Engineer: The target is a DUF596 domain-containing protein from Streptomyces: MKDHLIPLVKEMLIEGEDDWVMVDFLIGVAEEFASPRGEDFRDVSLELLRELLREEVMEIGDLGHTGFEPWPLGVDDSVARFKEGCESHDWDPMGALWWLANTEKGARWLENIH

The starting binder is a nanobody, numbered sequentially along its chain: QVQLQESGGGLVQPGGSLRLSCAASGFTLSDHSMYWVRQAPEKGLEWVSVIYARYGFIYYADSVKGRFTVSRDNAKNTLYLQMNSLKPEDAAQYYCAKDLKGIFLGNPDVRGQGTQVTVSS

Modelled complex:
């Protein structure tokens, strides 16, 4: 887990504790981090998603009529699809894109830090 | 005891408007992310909107964007869904919920009994 992302990962996992989380929330968390540091929130968003998936603490997927449906993609392909979708929507998808879900590993990680 | 009660549904013509209410008791509504979800026989469950407790982010499904507005009145502990420009495909039983995963998994404790919206010419 990259040290500078730990607070952001924690924010994502807290929100996902009882719920599924829109990628819009991830972008918002990244923007809150990036803005005071003069960083590009788009780069922070990609880095955050990559860390969540690489560490296996969250999955990304679709919200179907039966609930959360994780993508059958690897980390690199998932980040690339996320980037393309965000670019198609000028990084303001407004609910049009995808969702994140905590894994069991992510839930254990969150319990261990508090 | 936690309770949610939806109201304000009814019969409306295409292009018409309705305002749904979701009265909450047993918890402070503003401390929780809150959802509107609808269920029509052809489509199953469909997420409509969320108002996140953290940061106050508000999002809508593409199918309702620009037509529906969620709001809340903290003094009345009530969530609202203003529905404008209603279409036949909006006809459904509408639920408010305090978590999305629970309503999709069939947990009745996280939602109200729902209110029916019917759209017909």
């Amino acid at each position: 887990m990259k040290d500078h992302l730990i607070p952001l990962v924690k924010e994502m996992l807290i929100e996902g504790e009882d719920d599924w989380v829109m990628v819009d929330f991830l972008i918002g968390v990244a923007e809150e981090f990036a803005s005071p540091r003069g960083e590009d929130f788009r780069d922070v968003s990609l880095e955050l998603l990559r860390e969540l998936l690489r560490e296996e603490v969250m999955e990304i997927g679709d919200l179907g009529h039966t609930g959360f449906e994780p993508w059958p993609l690897g980390v690199d392909d998932s980040v690339a699809r996320f980037k393309e979708g965000c670019e198609s929507h000028d990084w303001d998808p407004m609910g049009a894109l995808w969702w994140l879900a905590n894994t069991e590993k992510g839930a254990r990680w969150l319990e261990n830090i508090h | 005891q936690v309770q949610l009660q939806e109201s304000g549904g009814g019969l409306v013509q295409p292009g018409g408007s309705l305002r749904l209410s979701c009265a909450a008791s047993g918890f402070t509504l503003s401390d929780h992310s809150m959802y509107w979800v609808r269920q029509a026989p052809e489509k199953g469950l469909e997420w409509v909107s969320v108002i996140y407790a953290r940061y106050g982010f508000i999002y809508y499904a593409d199918s309702v964007k620009g037509r529906f507005t969620v709001s809340r009145d903290n003094a009345k502990n009530t969530l609202y869904l203003q529905m404008n420009s209603l279409k036949p495909e909006d006809a459904a039983q509408y639920y408010c919920a305090k978590d999305l995963k629970g309503i999709f998994l069939g947990n009745p404790d996280v939602r109200g009994q729902g209110t029916q919206v019917t759209v017909s010419s």

Analyst: Every structure and effect discussed here is predicted, and none is measured.

Engineer: Tell me if L29F+S33D+K101E+I103V compromises binding. Binder S33 hydrogen-bonds to target E15 and K101 lies against target D19 and W20; the other two make no steady contact.

Analyst: Yes, predicted binding is compromised, and no reliable pose emerges. The new carboxylates may be repelled by target E15 and D19.

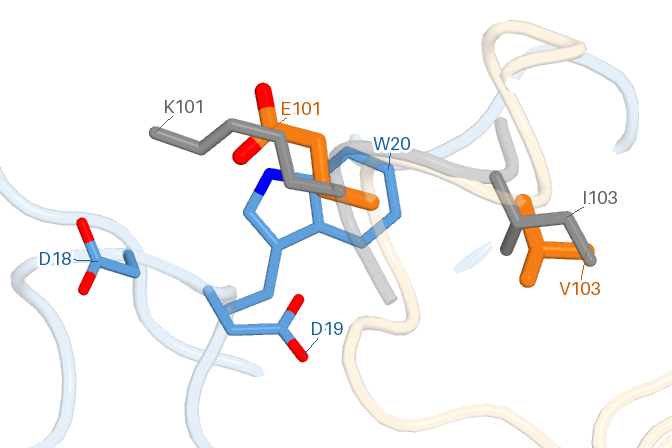
K101E and I103V near target D18, D19 and W20, with old side chains gray, new ones orange and target residues blue. These views use one predicted model apiece and draw its polar contacts as dashes; the text counts only contacts that most of the models share.

Engineer: What would you expect from K101Y alone, at that same contact with target D19 and W20?

Analyst: Expect weaker binding than the starting design. The tyrosine's contacts are uncertain, but lysine's positive charge probably suits this acidic loop better.

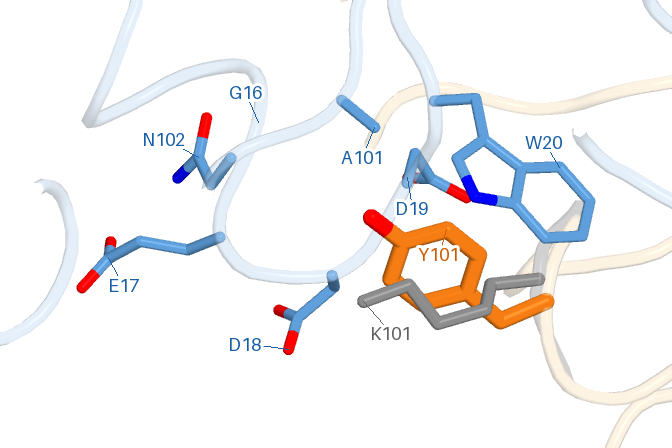
K101Y beside target D18, D19 and W20.

Engineer: Is binding impaired by Y52R+Y55V+F57L+L100T? The binder's three rings all touch target F25, while L100 meets target D19, W20 and W99.

Analyst: Yes, severely, in the prediction. No binding mode is clear, and the loss may reflect stripping hydrophobic surface from CDR2 and CDR3 at once.

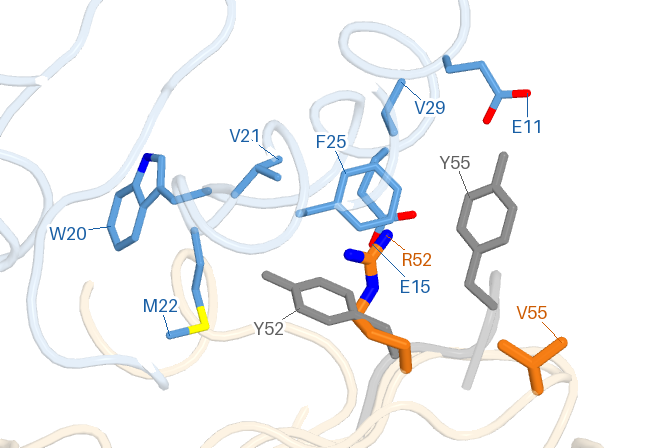
Y52R and Y55V laid onto the earlier design's pose, near target E15, M22 and F25.

Engineer: Does S33N+R54L+F57T+F104V make the binder stick better? S33 bonds to target E15, R54 forms a salt bridge with target E11, F57 touches target F25 and G28, and F104 nestles against target W20, L63 and H65 to G67.

Analyst: No, computed binding is far worse, with no settled placement. Losing the salt bridge and the large ring at binder 104 are plausible causes, though neither is isolated.

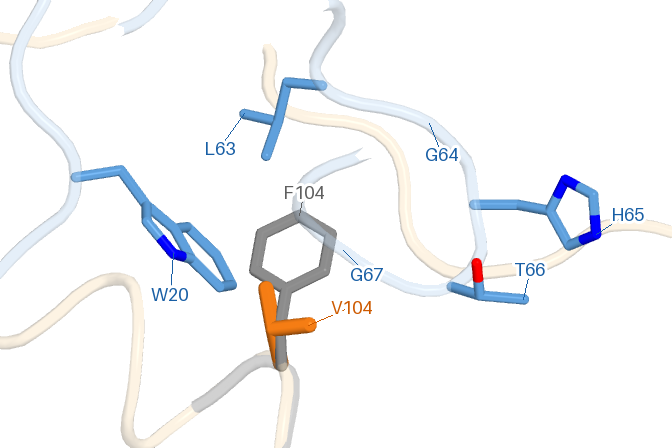
F104V with target W20 and L63 to G67.

Engineer: Indicate whether L29I+A53P+Y55G+P108F raises, lowers or preserves binding. Of these, only Y55 has steady contacts, with target F25 and E32.

Analyst: It lowers predicted binding and leaves the pose uncertain. Glycine removes a ring from the target's helix and, together with proline, could reshape CDR2.

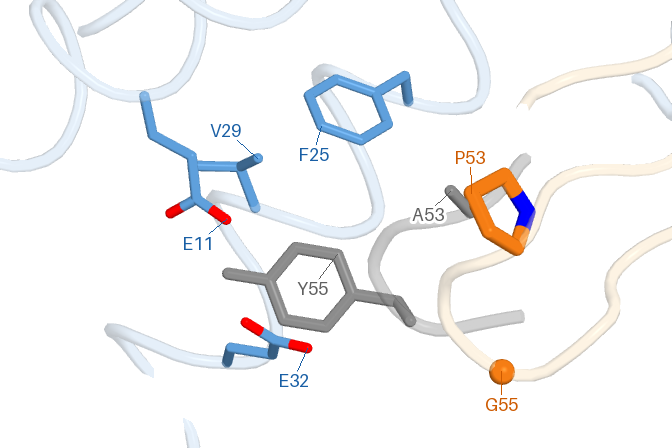
Y55G and A53P near target E11, F25, V29 and E32.

Engineer: Is the L100I mutant a stronger binder? The leucine rests on target W20 and W99, and its backbone hydrogen-bonds to target D19.

Analyst: Yes, it is predicted to be stronger and becomes the best design so far. Isoleucine keeps those contacts, while binder Y35 now touches target W99 and binder D99 touches target D19. Branching closer to the backbone may seat the loop better.

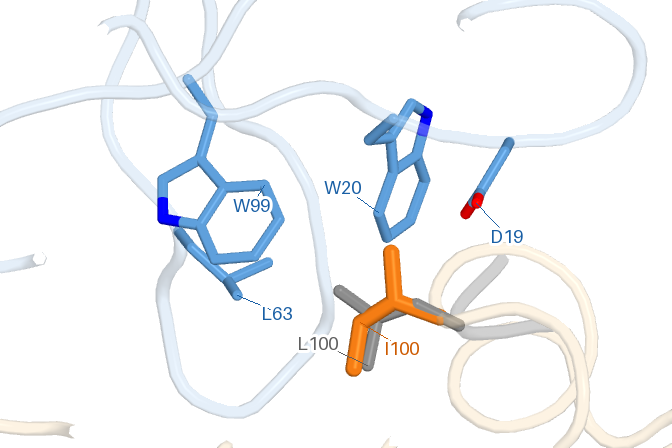
L100I among target D19, W20, L63 and W99.

Engineer: With L100I carried forward, tell me if S33N+R54Y+D99K+F104N compromises binding. S33 and R54 pair with target E15 and E11, D99 sits near the like-charged target D19, and F104 contacts target W20 and the H65 loop.

Analyst: Yes, modelled binding is badly compromised, and the complex is unresolved. Any relief of repulsion at binder 99 is apparently outweighed, perhaps by losing the arginine and phenylalanine.

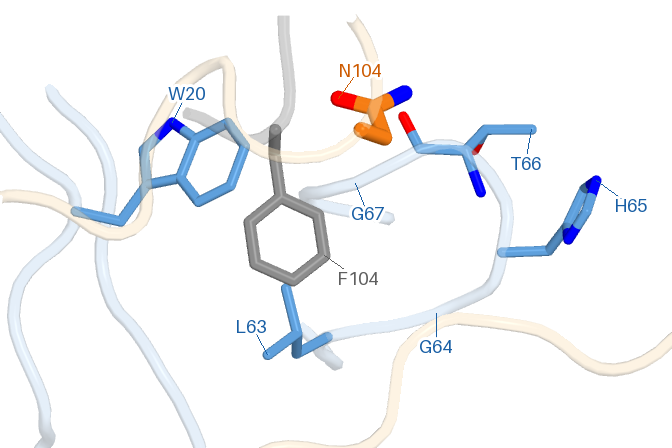
F104N beside target W20, L63 and H65.

Engineer: What would you expect from K101F? The lysine currently lies along target D18, D19 and W20.

Analyst: Expect much weaker binding than the best design so far, with no dependable pose. Tyrosine and phenylalanine each lose as single replacements, which suggests that these target aspartates favor a flexible cation over a ring.

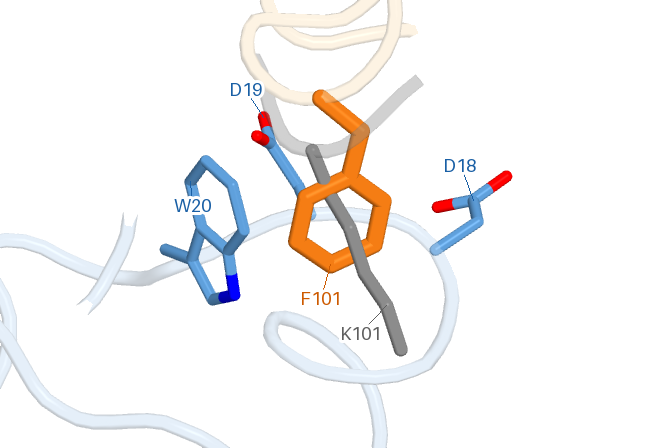
K101F with target D18, D19 and W20.

Engineer: Is binding impaired by Y52H+R54S+F57M+Y59H? Y52, R54 and F57 surround target F25, R54 also pairs with target E11, and Y59 covers target M22, D24 and M94.

Analyst: Yes, it is predicted to be greatly impaired. New contacts cannot be assigned, but serine cannot form the salt bridge, and histidine at binder 59 may cover the methionines less well.

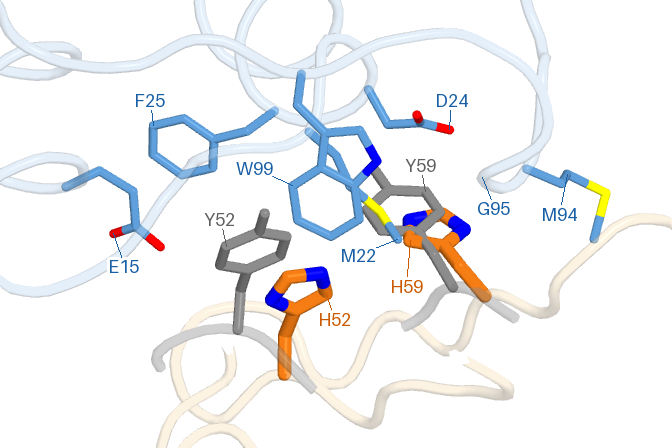
Y59H and Y52H near target E15, M22, D24, F25 and M94.

Engineer: Does S33H+Y52L+Y55V+I100R improve the binder's grip? S33 and Y52 meet target E15, Y55 reaches target E11, F25 and E32, and I100 sits against target W20 and W99.

Analyst: No, expected binding is far worse, and the mutant finds no convincing position. One possible cost is putting a long, charged side chain where a compact hydrocarbon fits against the tryptophans.

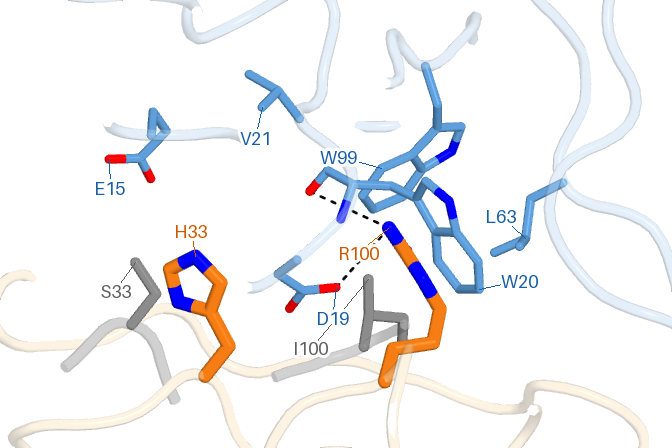
I100R and S33H with target E15, D19, W20 and W99.

Engineer: Does S33K+R54Y+Y59N+I100Y raise, lower or preserve binding? The old residues' target partners include E15, E11, M94 and W20, respectively.

Analyst: It lowers computed binding sharply. With the geometry unclear, the cause could be crowding at binder 100, the missing salt bridge or the lost ring at binder 59.

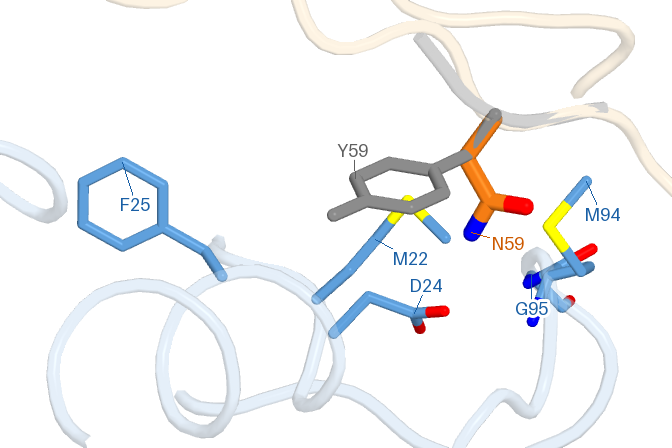
Y59N laid onto the earlier design's pose, near target M22, D24 and M94.

Engineer: Is Y52M+F57Y+Y59T+F104S a stronger binder? Y52 and F57 touch target F25, Y59 touches target M22, D24 and M94, and F104 lies by target W20 and L63.

Analyst: No, it is predicted to be much weaker, with no well-defined complex. Small polar side chains at binder 59 and 104 probably leave hydrophobic target surface uncovered.

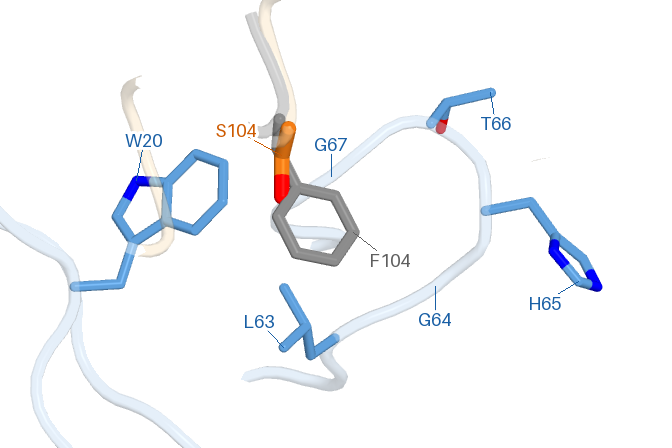
F104S near target W20 and L63 to G67.

Engineer: Tell me if D31E+H32K+D99S+I103V compromises binding. Only D99 has a steady contact, against target D19.

Analyst: It doesn't; predicted binding strengthens, making this the best design so far. Binder S99 hydrogen-bonds to the backbone of target D18, while the other three still lack steady contacts. Binder Y55 shifts its packing from target F25 to E11, and binder L45 loses a backbone hydrogen bond to target H65. Removing an acid beside target D19 is a plausible benefit, though no mutant isolates it.

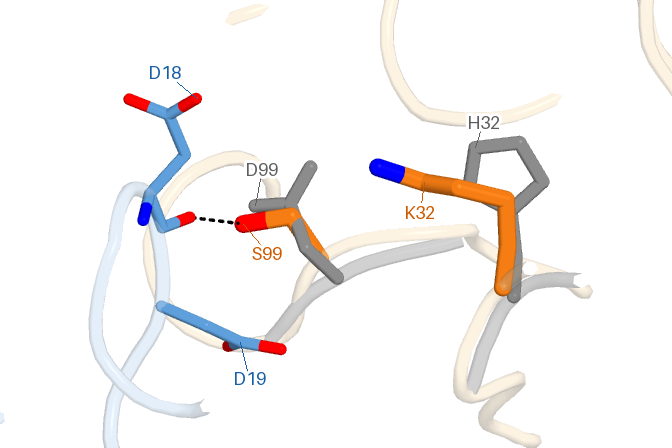
D99S and H32K with target D18 and D19.

Engineer: Keeping those four replacements, what would you expect from R54Y+Y55N+S99R+F104L? R54 and Y55 engage target E11, S99 bonds to target D18, and F104 touches target W20, L63, H65 and G67.

Analyst: Expect far weaker binding, with no trustworthy pose. Arginine may be too bulky at binder 99 despite its charge, and the salt bridge and the rings at binder 55 and 104 disappear too.

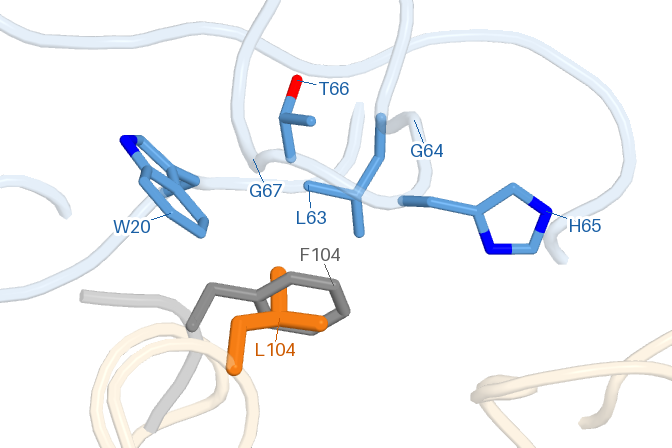
F104L beside target W20, L63, H65 and G67.

Engineer: Is binding impaired by Y52H+Y55F+F57T+S99N? Y52 contacts target E15, M22 and F25; Y55, target E11 and E32; F57, target F25 and G28; and S99, target D18.

Analyst: Not at all; modelled binding is enhanced, and this is now the best design so far. Binder F55 lies on target F25, G28 and V29, while H52 only grazes target M22 and T57 has no steady partner. N99 keeps the bond to target D18 and also touches target D19.

Elsewhere, binder R54 adds a salt bridge to target E32, V50 meets target M22 and Y59 meets target G95, although S33 and Y35 lose their hydrogen bonds to target E15 and D19. F55 may take over the helix surface that binder F57 vacates, but the gain belongs to the group.

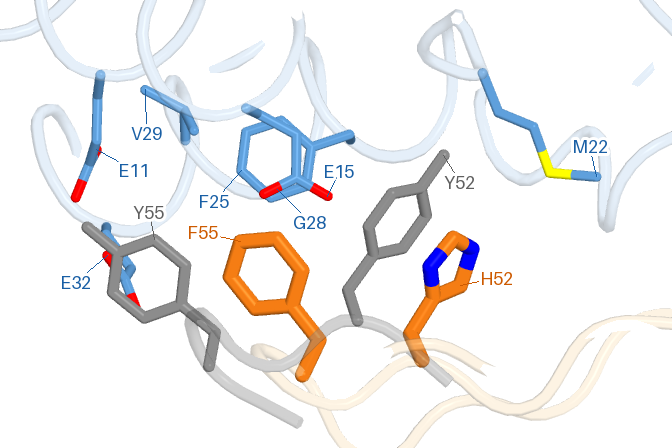
Y55F and Y52H near target M22, F25, G28 and V29.

Engineer: On that design, does H52W+F55W+K101Y+F104K make the binder stick better? H52 brushes target M22, F55 covers target F25, G28 and V29, K101 meets target D19 and W20, and F104 contacts target W20, L63 and the H65 loop.

Analyst: No, predicted binding is far worse. Both new tryptophans touch target F25, and W55 hydrogen-bonds to target E32. Y101 keeps a backbone bond to target D19 but no longer lies against it, K104 only skims target T66, and binder N99 loses its bond to target D18. The CDR3 losses probably outweigh anything the tryptophans add.

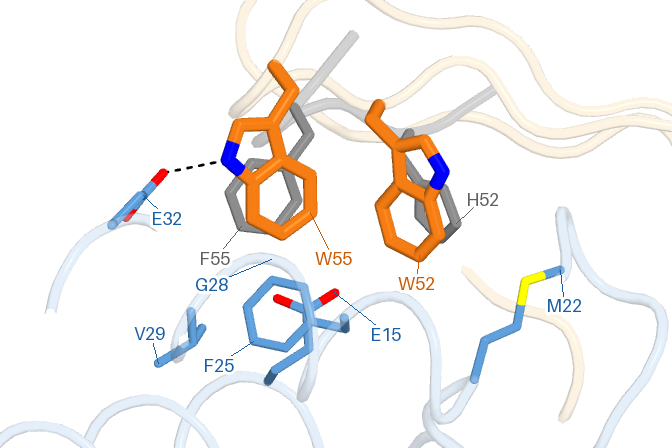
F55W and H52W with target M22, F25, G28 and E32.

Engineer: Indicate whether R54H+F55W+I100F+K101W raises, lowers or preserves binding. R54 bridges target E11 and E32, F55 rests on target F25, and I100 and K101 hold target D19 and W20.

Analyst: It lowers expected binding greatly, leaving the arrangement undetermined. The mutant gives up positive charges facing an acidic surface, and its larger rings may not fit.

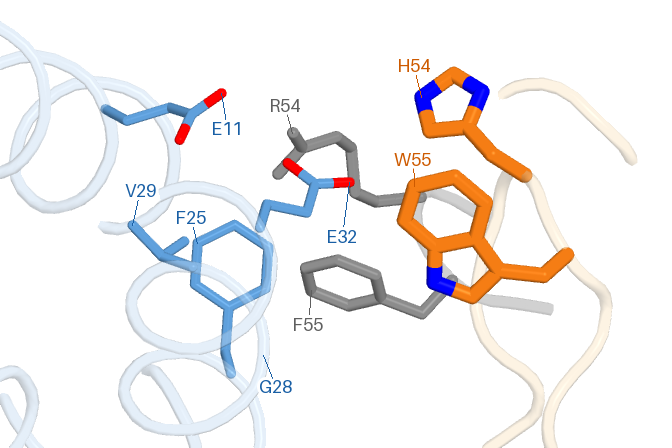
F55W and R54H laid onto the earlier design's pose, near target E11, F25 and E32.

Engineer: Is T57R+N99P+F104P+D109E a stronger binder? N99 meets target D18 and D19, and F104 meets target W20, L63 and the H65 loop; the others have no steady contact.

Analyst: No, it is computed to be much weaker and cannot be placed reliably. The prolines remove contacting side chains and may distort CDR3.

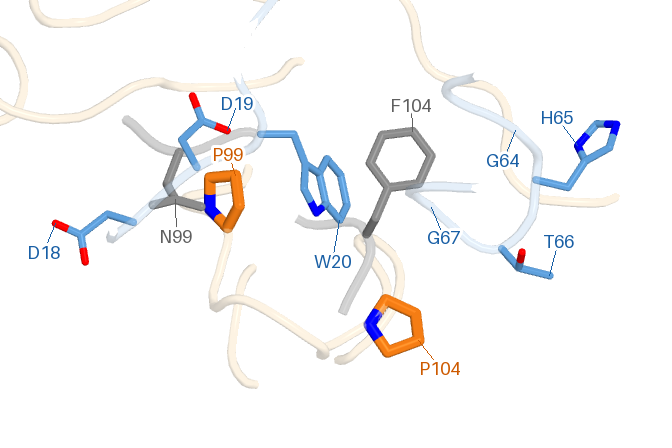
F104P and N99P with target D18 to W20 and G64 to G67.

Engineer: Which design is best overall?

Analyst: The one carrying D31E+H32K+Y52H+Y55F+F57T+D99N+L100I+I103V, which has a confidently modelled interface and is predicted to bind far better than the start: QVQLQESGGGLVQPGGSLRLSCAASGFTLSEKSMYWVRQAPEKGLEWVSVIHARFGTIYYADSVKGRFTVSRDNAKNTLYLQMNSLKPEDAAQYYCAKNIKGVFLGNPDVRGQGTQVTVSS

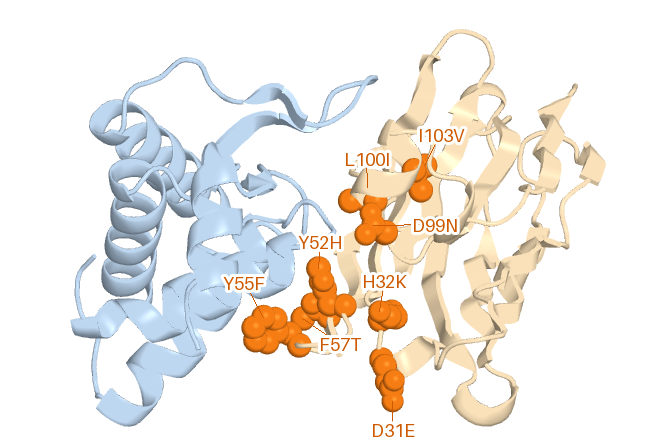
The whole final complex, with the target pale blue, the binder pale orange and side chains that differ from the start as orange spheres.

Engineer: What does this target want from a binder?

Analyst: The predictions favor hydrophobic contacts flanked by side chains suited to the target's acids. In CDR3, that means isoleucine at 100 against target W20 and W99, and lysine at 101 beside target D19; single replacements support both. Grouped replacements suggest a small, neutral hydrogen-bonding residue at binder 99 for target D18, and phenylalanine at 104 against target W20, L63 and the H65 loop.

In CDR2, also on grouped evidence, they favor arginine at 54 between target E11 and E32, phenylalanine at 55 on target F25, G28 and V29, and tyrosine at 59 by target D24, M94 and G95. Binder Y35, W47 and V50 complete the surface over target M22 and W99, while binder 52 and 57 can be smaller when F55 is present.

On the binder, the predictions argue against rings or an acid at 101 and, less directly, against charge or proline at 99, bulky or polar residues at 100, and giving up R54, Y59 or F104.